User: The target is a DUF6318 domain-containing protein from Micrococcaceae, possibly just one domain of it, and the binder is an antibody Fv.

Target: MPEAAKEKSIEGLKAFVPYYYELLAYTLNTDDSKPVRKVTHADCDVCFEEFINTADGNKVAGSWITGADFETSITRAIVDGKSGVVLFTLMQGQMLVYSSTGTQYASFEASSKPLPGSMLLLYDNGWKVQSIETEEES

Starting design: VH: EVQLVQSGAEVKKPGSSVKVSCKASGYTFTLNITHWVRQAPGQGLEWIGEIAKFMGQTKYNQKFKDRATLTVDKSTSTAYMELSSLRSEDTAVYYCARRNTKDPSGGFGVWGQGTLVTVSS VL: DIQMTQSPSSVSASVGDRVTITCKASQSIYDWFAWYQQKPGKSPKLLIYKASILQSGVPSRFSDSGSGTDFTLTISSLQPEDFATYFCQQSLSYPWTFGGGTKVEIK

Predicted starting complex, target first:
Amino acid sequence: MPEAAKEKSIEGLKAFVPYYYELLAYTLNTDDSKPVRKVTHADCDVCFEEFINTADGNKVAGSWITGADFETSITRAIVDGKSGVVLFTLMQGQMLVYSSTGTQYASFEASSKPLPGSMLLLYDNGWKVQSIETEEES
Amino acid sequence: EVQLVQSGAEVKKPGSSVKVSCKASGYTFTLNITHWVRQAPGQGLEWIGEIAKFMGQTKYNQKFKDRATLTVDKSTSTAYMELSSLRSEDTAVYYCARRNTKDPSGGFGVWGQGTLVTVSS
Amino acid sequence: DIQMTQSPSSVSASVGDRVTITCKASQSIYDWFAWYQQKPGKSPKLLIYKASILQSGVPSRFSDSGSGTDFTLTISSLQPEDFATYFCQQSLSYPWTFGGGTKVEIK
Repeated sequence: MPEAAKEKSIEGLKAFVPYYYELLAYTLNTDDSKPVRKVTHADCDVCFEEFINTADGNKVAGSWITGADFETSITRAIVDGKSGVVLFTLMQGQMLVYSSTGTQYASFEASSKPLPGSMLLLYDNGWKVQSIETEEES
Repeated sequence: EVQLVQSGAEVKKPGSSVKVSCKASGYTFTLNITHWVRQAPGQGLEWIGEIAKFMGQTKYNQKFKDRATLTVDKSTSTAYMELSSLRSEDTAVYYCARRNTKDPSGGFGVWGQGTLVTVSS
Repeated sequence: DIQMTQSPSSVSASVGDRVTITCKASQSIYDWFAWYQQKPGKSPKLLIYKASILQSGVPSRFSDSGSGTDFTLTISSLQPEDFATYFCQQSLSYPWTFGGGTKVEIK
């Protein structure tokens, strides 16, 4: 974790959000959810259902993902007490999902344009992600 | 408590397409991935695919990959399943479903009421 | 694809009977396994998930034993509302697959 990301400040949020997306990519690419779990609030259903549970399921099944890569650009960050709100744009690389026998079961095309997104965070001995939202490409 | 409400029954000609909607209402921590399952008359259940609301990622049963399209409208919390090039063997009840828990080994705890699609010449 | 082989295809039973239904996976699925009940004209209803956990609101007369490849649903004392078709399902590997079903009929 970058040292700046540890601070309860706007600068801390701006450093933390890209770091969190690096943890999400690591989680999907390696099926190791332990690092991202440490900074994920229990209420983040998206974080668990679409990332953590996916990686945990892949680990047990022997399946895997290639190409998970996220690039963020922060547009606004706000700290209000213990709460953080970050607005950003997201570019996502192509991902391919394979079964344990090497059959490709899914693909997701790389982003064609930056997608607006937002993140809610709580500071509790470090930042923890409470929710993530993005606009959907059609 | 979560409800999944599906669009009404449809009668289609062979070669046409159908688009079934599934609108989520209420609250649950497992609303982000919508699954689609069908059941031909007198037969078992067949998983068509899933769509992740946040990432927009789809996974398809290979059987349907070339004919099925799953989409989601986040603003209305509505998922869609479109099946093209319809054949008589596509006559079935089409269900949407969601898991009951964040645990990756969870089951389909919430089901839509089903949409009968009849393909007849 | 992981095949789920369910047996018997039907069973005739009386109220109060103990009913068992088996499901076999073509490879180990650990405990990534569920049972569903379906009545005519209705959506499937989740009974058991993670091979052993009873879904909220499901009576304790329903239970499952097994892991890996062999699973058994037991209804310890059949009730009138239990006459239905039962399906097993694996959720380890895509595509997710269901057993062919077991119809429990009144004798």

Where does the antibody sit?

Advisor: On a largely acidic helical stretch from Asp45 to Ala61, and on nearby strands carrying Tyr105, Phe108 and Glu133. Every structure and binding effect here is computed rather than measured. Antibody residues take H: or L: for the heavy or light chain, target residues have no prefix, and numbering is sequential along each chain.

User: The first step is H:Lys102Met + L:Tyr94Ile. The lysine forms a salt bridge with Asp45, hydrogen-bonds to Ala42 and Asn53 and touches Phe48, while the tyrosine rests on Tyr105. Does this leave binding intact?

Advisor: No, it severely impairs predicted binding, and no reliable pose emerges. Losing the charge pair with Asp45 is a plausible cause, but either edit could contribute.

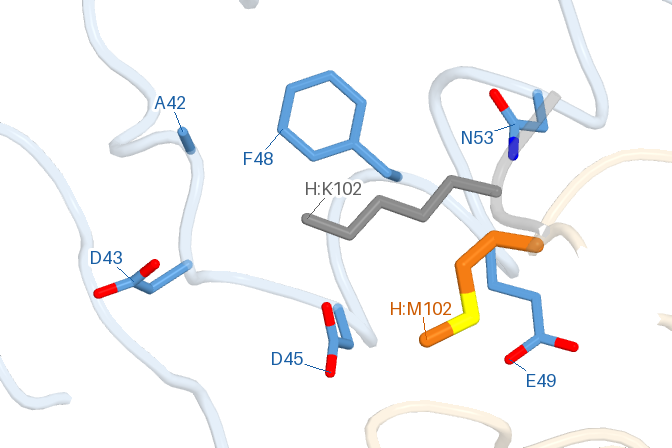
H:Lys102Met overlaid on the earlier pose near Ala42, Asp45 and Phe48, with the old side chain gray, the new one orange and target residues blue. Only one of the repeated predictions is pictured each time, with dashes for its possible hydrogen bonds; the discussion ignores those that don't recur across predictions.

User: H:Arg99 grazes Glu49, and L:Trp32 lies against Gly57 and Val60. Would H:Arg99Ser + L:Trp32Tyr disrupt binding?

Advisor: Yes, predicted binding is badly disrupted, leaving the antibody's placement uncertain. The pair removes a positive charge near an acidic surface and shrinks an aromatic ring, and both may matter.

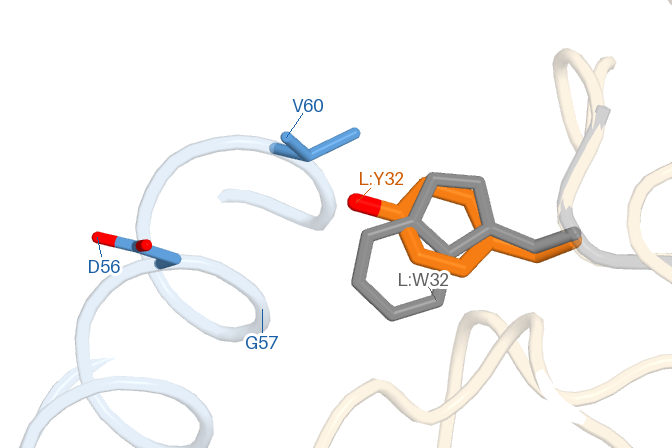
L:Trp32Tyr overlaid on the earlier pose near Asp56, Gly57 and Val60.

User: H:Met55 touches Glu50 and Phe51, with a backbone hydrogen bond to Glu50. What does H:Met55Ile do to the strength of the complex?

Advisor: It greatly weakens the modelled complex, with no trustworthy pose to inspect. Isoleucine is also hydrophobic, but it branches at the beta carbon, beside the backbone, and may not fit where flexible methionine does.

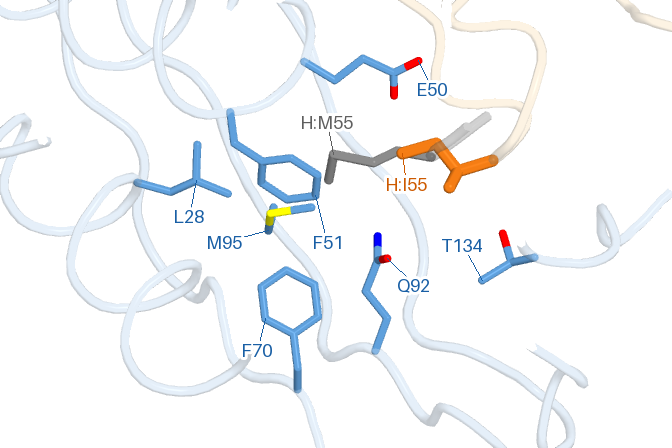
H:Met55Ile overlaid on the earlier pose near Glu50, Phe51 and Met95.

User: Does H:Arg99Thr + L:Leu92Gln leave binding intact? The arginine skims Glu49, and the leucine meets Val60 and Ala61.

Advisor: No, predicted binding is much poorer and the pose is unresolved. Polar glutamine may suit that hydrophobic patch badly, or the arginine may matter more than its light contact suggests. The start remains the best design so far.

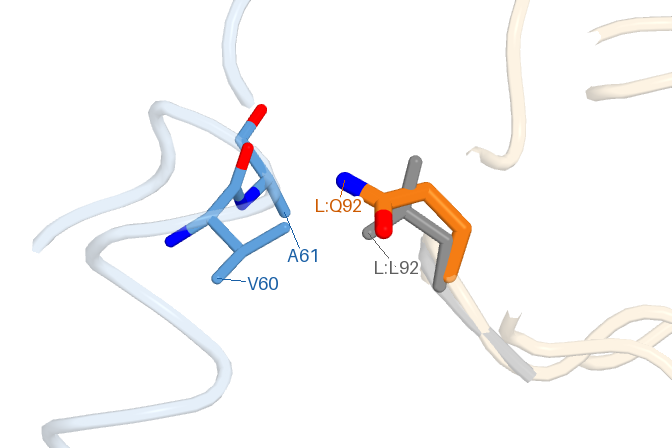
L:Leu92Gln overlaid on the earlier pose near Val60 and Ala61.

User: H:Gln57 leans on Phe108, and L:Tyr94 on Tyr105. Would H:Gln57Met + L:Tyr94His disrupt binding?

Advisor: No, it greatly enhances predicted binding, and both edits carry forward. H:Met57 reaches Met95 and Val97 as well as Phe108, while L:His94 stays against Tyr105. A nonpolar chain probably suits that hydrophobic patch better than an amide, though neither edit is tested alone.

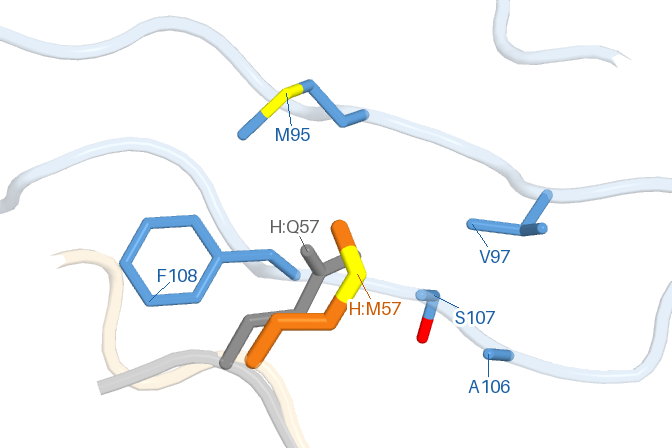
H:Gln57Met with Met95, Val97 and Phe108.

User: H:Ile33 sits against Glu49 and Glu50. What does H:Ile33Pro do to the complex?

Advisor: It weakens it sharply in the prediction, which gives no dependable pose. Proline removes a backbone NH and restricts the chain, so it may distort the first heavy-chain loop.

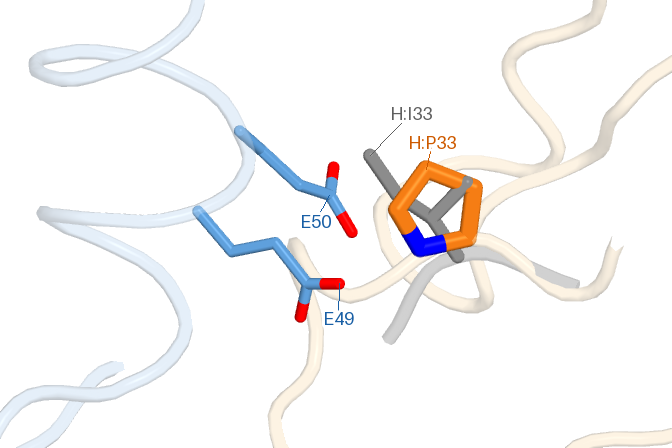
H:Ile33Pro overlaid on the earlier pose near Glu49 and Glu50.

User: H:Phe29 only brushes Asp45, as H:Asp103 does Asn53. Does H:Phe29Ile + H:Asp103Asn leave binding intact?

Advisor: No, it impairs predicted binding. Neither new residue holds a steady target contact. H:Arg99 gains a salt bridge with Glu49, but hydrogen bonds from H:Lys53 to Glu50 and H:Lys74 to Thr134 disappear. One or both original residues may help shape the loops.

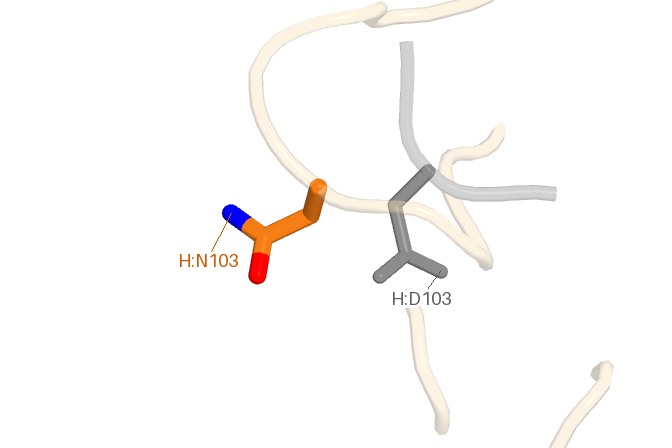
H:Asp103Asn, with the old binder overlaid on the new pose and no target residue close enough to draw.

User: Would L:Trp32Val, replacing the ring over Gly57 and Val60, disrupt binding?

Advisor: Yes, the predicted disruption is large. Valine makes no lasting contact with the target. Glycine leaves the helix surface exposed, and valine is probably too short to cover it as tryptophan does.

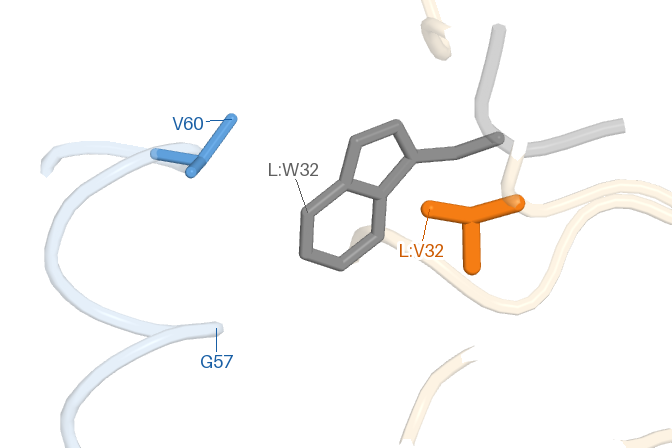
L:Trp32Val with Gly57 and Val60.

User: H:Lys53 hydrogen-bonds to Glu50 through its backbone. What does H:Lys53Arg do to the strength of the complex?

Advisor: It is predicted to strengthen it, giving a new best design so far. Arginine keeps the backbone bond and adds a salt bridge with Glu133. Its longer reach and broad charged group seem to outweigh losses nearby, including the packing of H:Asn32 and H:Phe54 against Glu50.

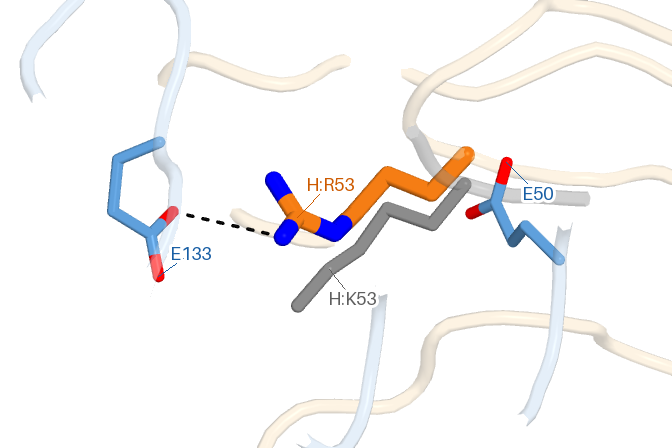
H:Lys53Arg with Glu50 and Glu133.

User: H:Lys102 pairs with Asp45, bonds to the Ala42 backbone and lies along Phe48. Does H:Lys102Val leave binding intact?

Advisor: No, predicted binding suffers heavily, and no convincing pose remains. This edit isolates the lysine, suggesting that the spot needs a long chain with a positive tip.

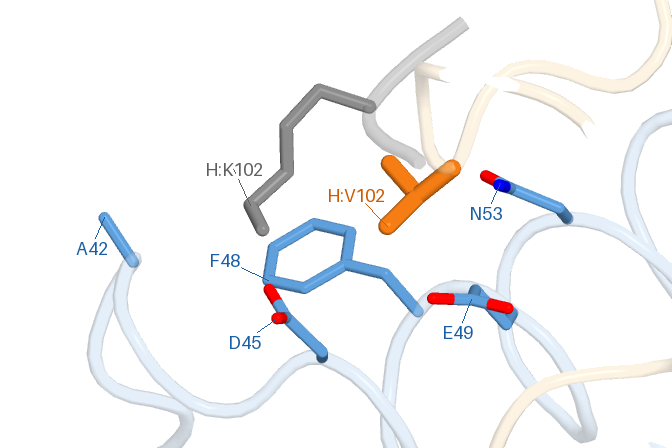
H:Lys102Val overlaid on the earlier pose near Ala42, Asp45 and Phe48.

User: H:Pro104 nestles against Asn53 and Asp56. Would H:Pro104Gly disrupt binding?

Advisor: Yes, binding is expected to weaken. Glycine only grazes Asn53, and H:Lys102 loses contact with Phe48. The proline ring likely supplies both a packing surface and stiffness that positions the loop.

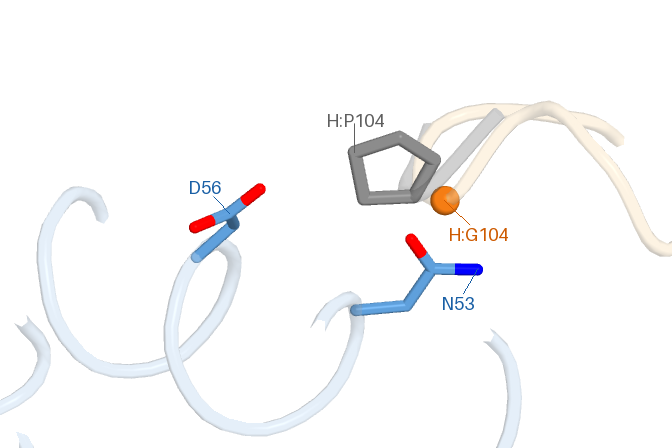
H:Pro104Gly with Asn53 and Asp56.

User: What does H:Thr58Pro + H:Pro104Thr do to the complex? H:Thr58 lightly contacts Ala106 and Phe108, and H:Pro104 meets Asn53 and Asp56.

Advisor: It weakens the modelled complex greatly. H:Pro58 just brushes Ala106, H:Thr104 keeps Asn53 but not Asp56, and H:Met55 loses a backbone hydrogen bond to Gln92. Adding one proline and removing another may unsettle both loops.

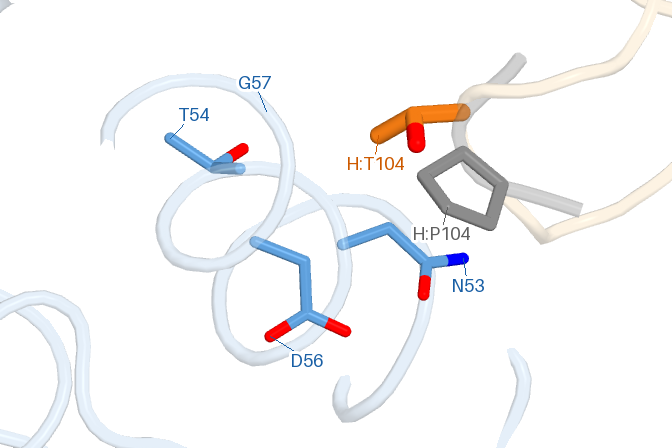
H:Pro104Thr with Asn53, Thr54, Asp56 and Gly57.

User: H:Phe54 contacts Val46, Phe51, Leu90, Ile132, Glu133 and Thr134, and its backbone bonds to Glu50. Does H:Phe54Val leave binding intact?

Advisor: Yes, and it improves predicted binding, so the edit is kept. Valine packs only against Val46, but its backbone now bonds to Thr134 as well as Glu50. H:Met57 also reaches Ser107, and H:Lys74 reaches Glu135. The smaller side chain may let the loop seat better, compensating for the lost packing.

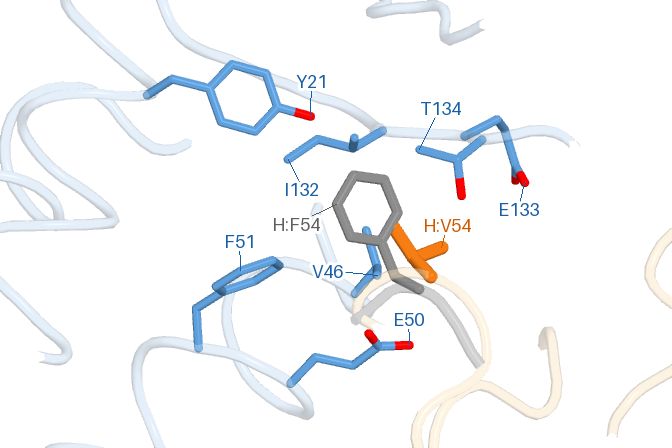
H:Phe54Val with Val46, Glu50, Phe51 and Thr134.

User: H:Met55 now touches Glu50, Phe51 and Met95, with backbone bonds to Glu50 and Gln92, and L:Trp32 covers Gly57 and Val60. Would H:Met55Val + L:Trp32Tyr disrupt binding?

Advisor: Yes, predicted binding falls steeply. H:Val55 retains the backbone bonds but packs only against Phe51, L:Tyr32 loses Gly57, and H:Val54 loses its bond to Thr134. Both smaller residues may leave their sites underfilled.

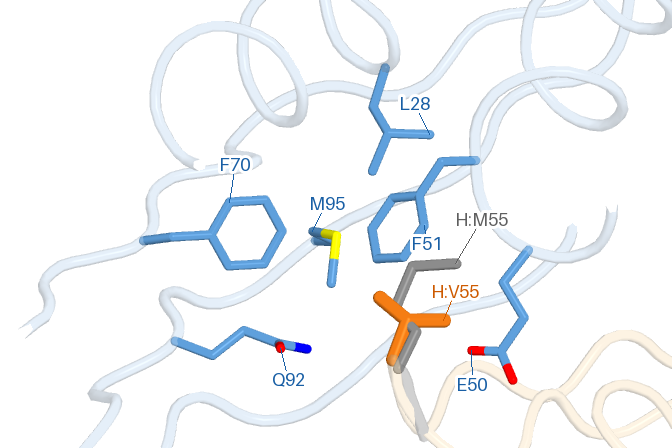
H:Met55Val with Glu50, Phe51, Gln92 and Met95.

User: What does H:Met55Leu do to the complex, replacing that same methionine against Glu50, Phe51 and Met95?

Advisor: Nothing notable in the prediction, so methionine stays. Leucine preserves the backbone bonds and contacts Leu28, Phe51, Phe70 and Met95, while H:Met57 slips off Ser107 and Phe108. These changes may cancel out. Leucine branches farther from the backbone than isoleucine or valine, which could explain why it is tolerated.

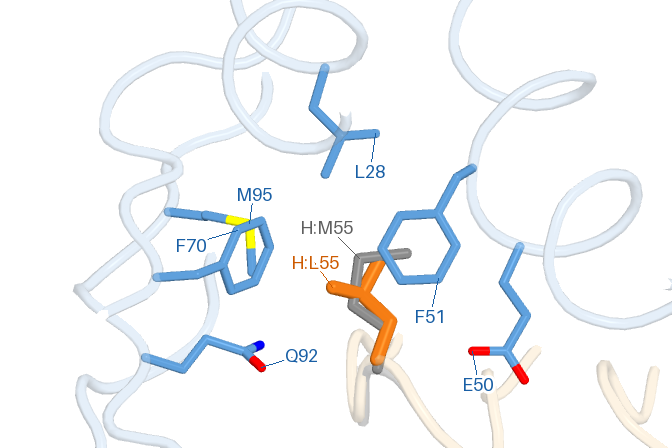
H:Met55Leu with Leu28, Phe51, Phe70 and Met95.

User: H:Met57 spans Met95, Val97, Ser107 and Phe108, and H:Pro104 rests on Asn53 and Asp56. Does H:Met57Thr + H:Pro104Arg leave binding intact?

Advisor: No, predicted binding is severely impaired, without a credible pose. Threonine may be too short for the hydrophobic patch, and arginine may crowd or loosen the other loop. Their effects cannot be separated here.

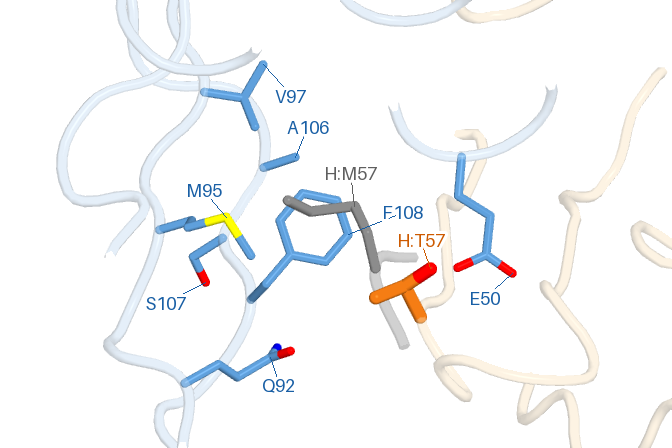
H:Met57Thr overlaid on the earlier pose near Met95, Val97 and Phe108.

User: Would L:Trp32Tyr alone, at the contact with Gly57 and Val60, disrupt binding?

Advisor: Yes, predicted binding declines. Tyrosine holds Val60 but misses Gly57, probably because its ring is smaller, and H:Met57 loses Ser107 and Phe108. The decline is milder than with H:Met55Val added, suggesting that the valine does harm of its own.

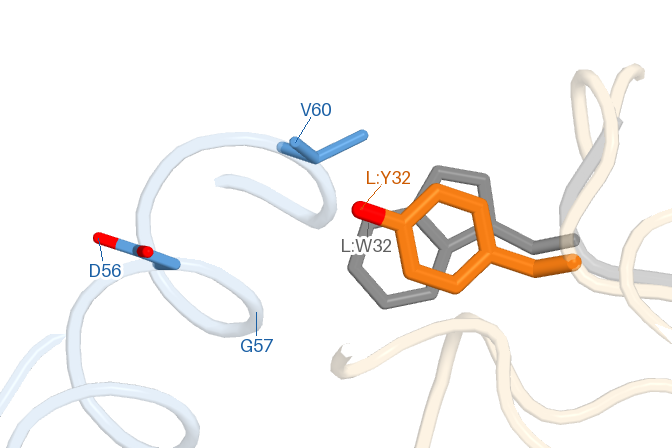
L:Trp32Tyr with Asp56, Gly57 and Val60.

User: Which design ranks highest overall?

Advisor: The one carrying H:Lys53Arg + H:Phe54Val + H:Gln57Met + L:Tyr94His. Its predicted binding is far better than the start's, and its interface is modelled with confidence.

Final design: VH: EVQLVQSGAEVKKPGSSVKVSCKASGYTFTLNITHWVRQAPGQGLEWIGEIARVMGMTKYNQKFKDRATLTVDKSTSTAYMELSSLRSEDTAVYYCARRNTKDPSGGFGVWGQGTLVTVSS VL: DIQMTQSPSSVSASVGDRVTITCKASQSIYDWFAWYQQKPGKSPKLLIYKASILQSGVPSRFSDSGSGTDFTLTISSLQPEDFATYFCQQSLSHPWTFGGGTKVEIK

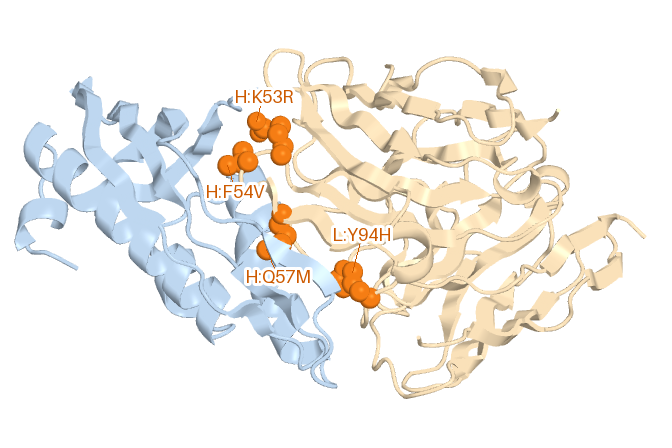
The whole final complex, with the target pale blue, the binder pale orange and side chains that differ from the start as orange spheres.

User: What does this target want from a binder?

Advisor: The predictions favor long, positive side chains facing its acidic residues: H:Lys102 near Ala42 and Asp45, and H:Arg53 at Glu133. In the final model, the unedited H:Arg98 supplies the salt bridges to Asp45 and Glu49, while H:Lys102 holds Ala42 and Phe48.

They also favor a second heavy-chain loop that grips Glu50 through its backbone and presents well-sized hydrophobic groups. That means compact valine at H:54, methionine or leucine at H:55, and methionine at H:57, whose gain is seen only together with L:His94. Along the helix, they prefer isoleucine at H:33, rigid proline at H:104 and broad tryptophan at L:32.

They argue against beta-branched residues at H:55, smaller ones at L:32, proline at H:33, and replacing H:Lys102 or H:Pro104. Edits at H:29, H:58, H:99, H:103 and L:92 also call for caution, though the evidence against them comes only from paired changes.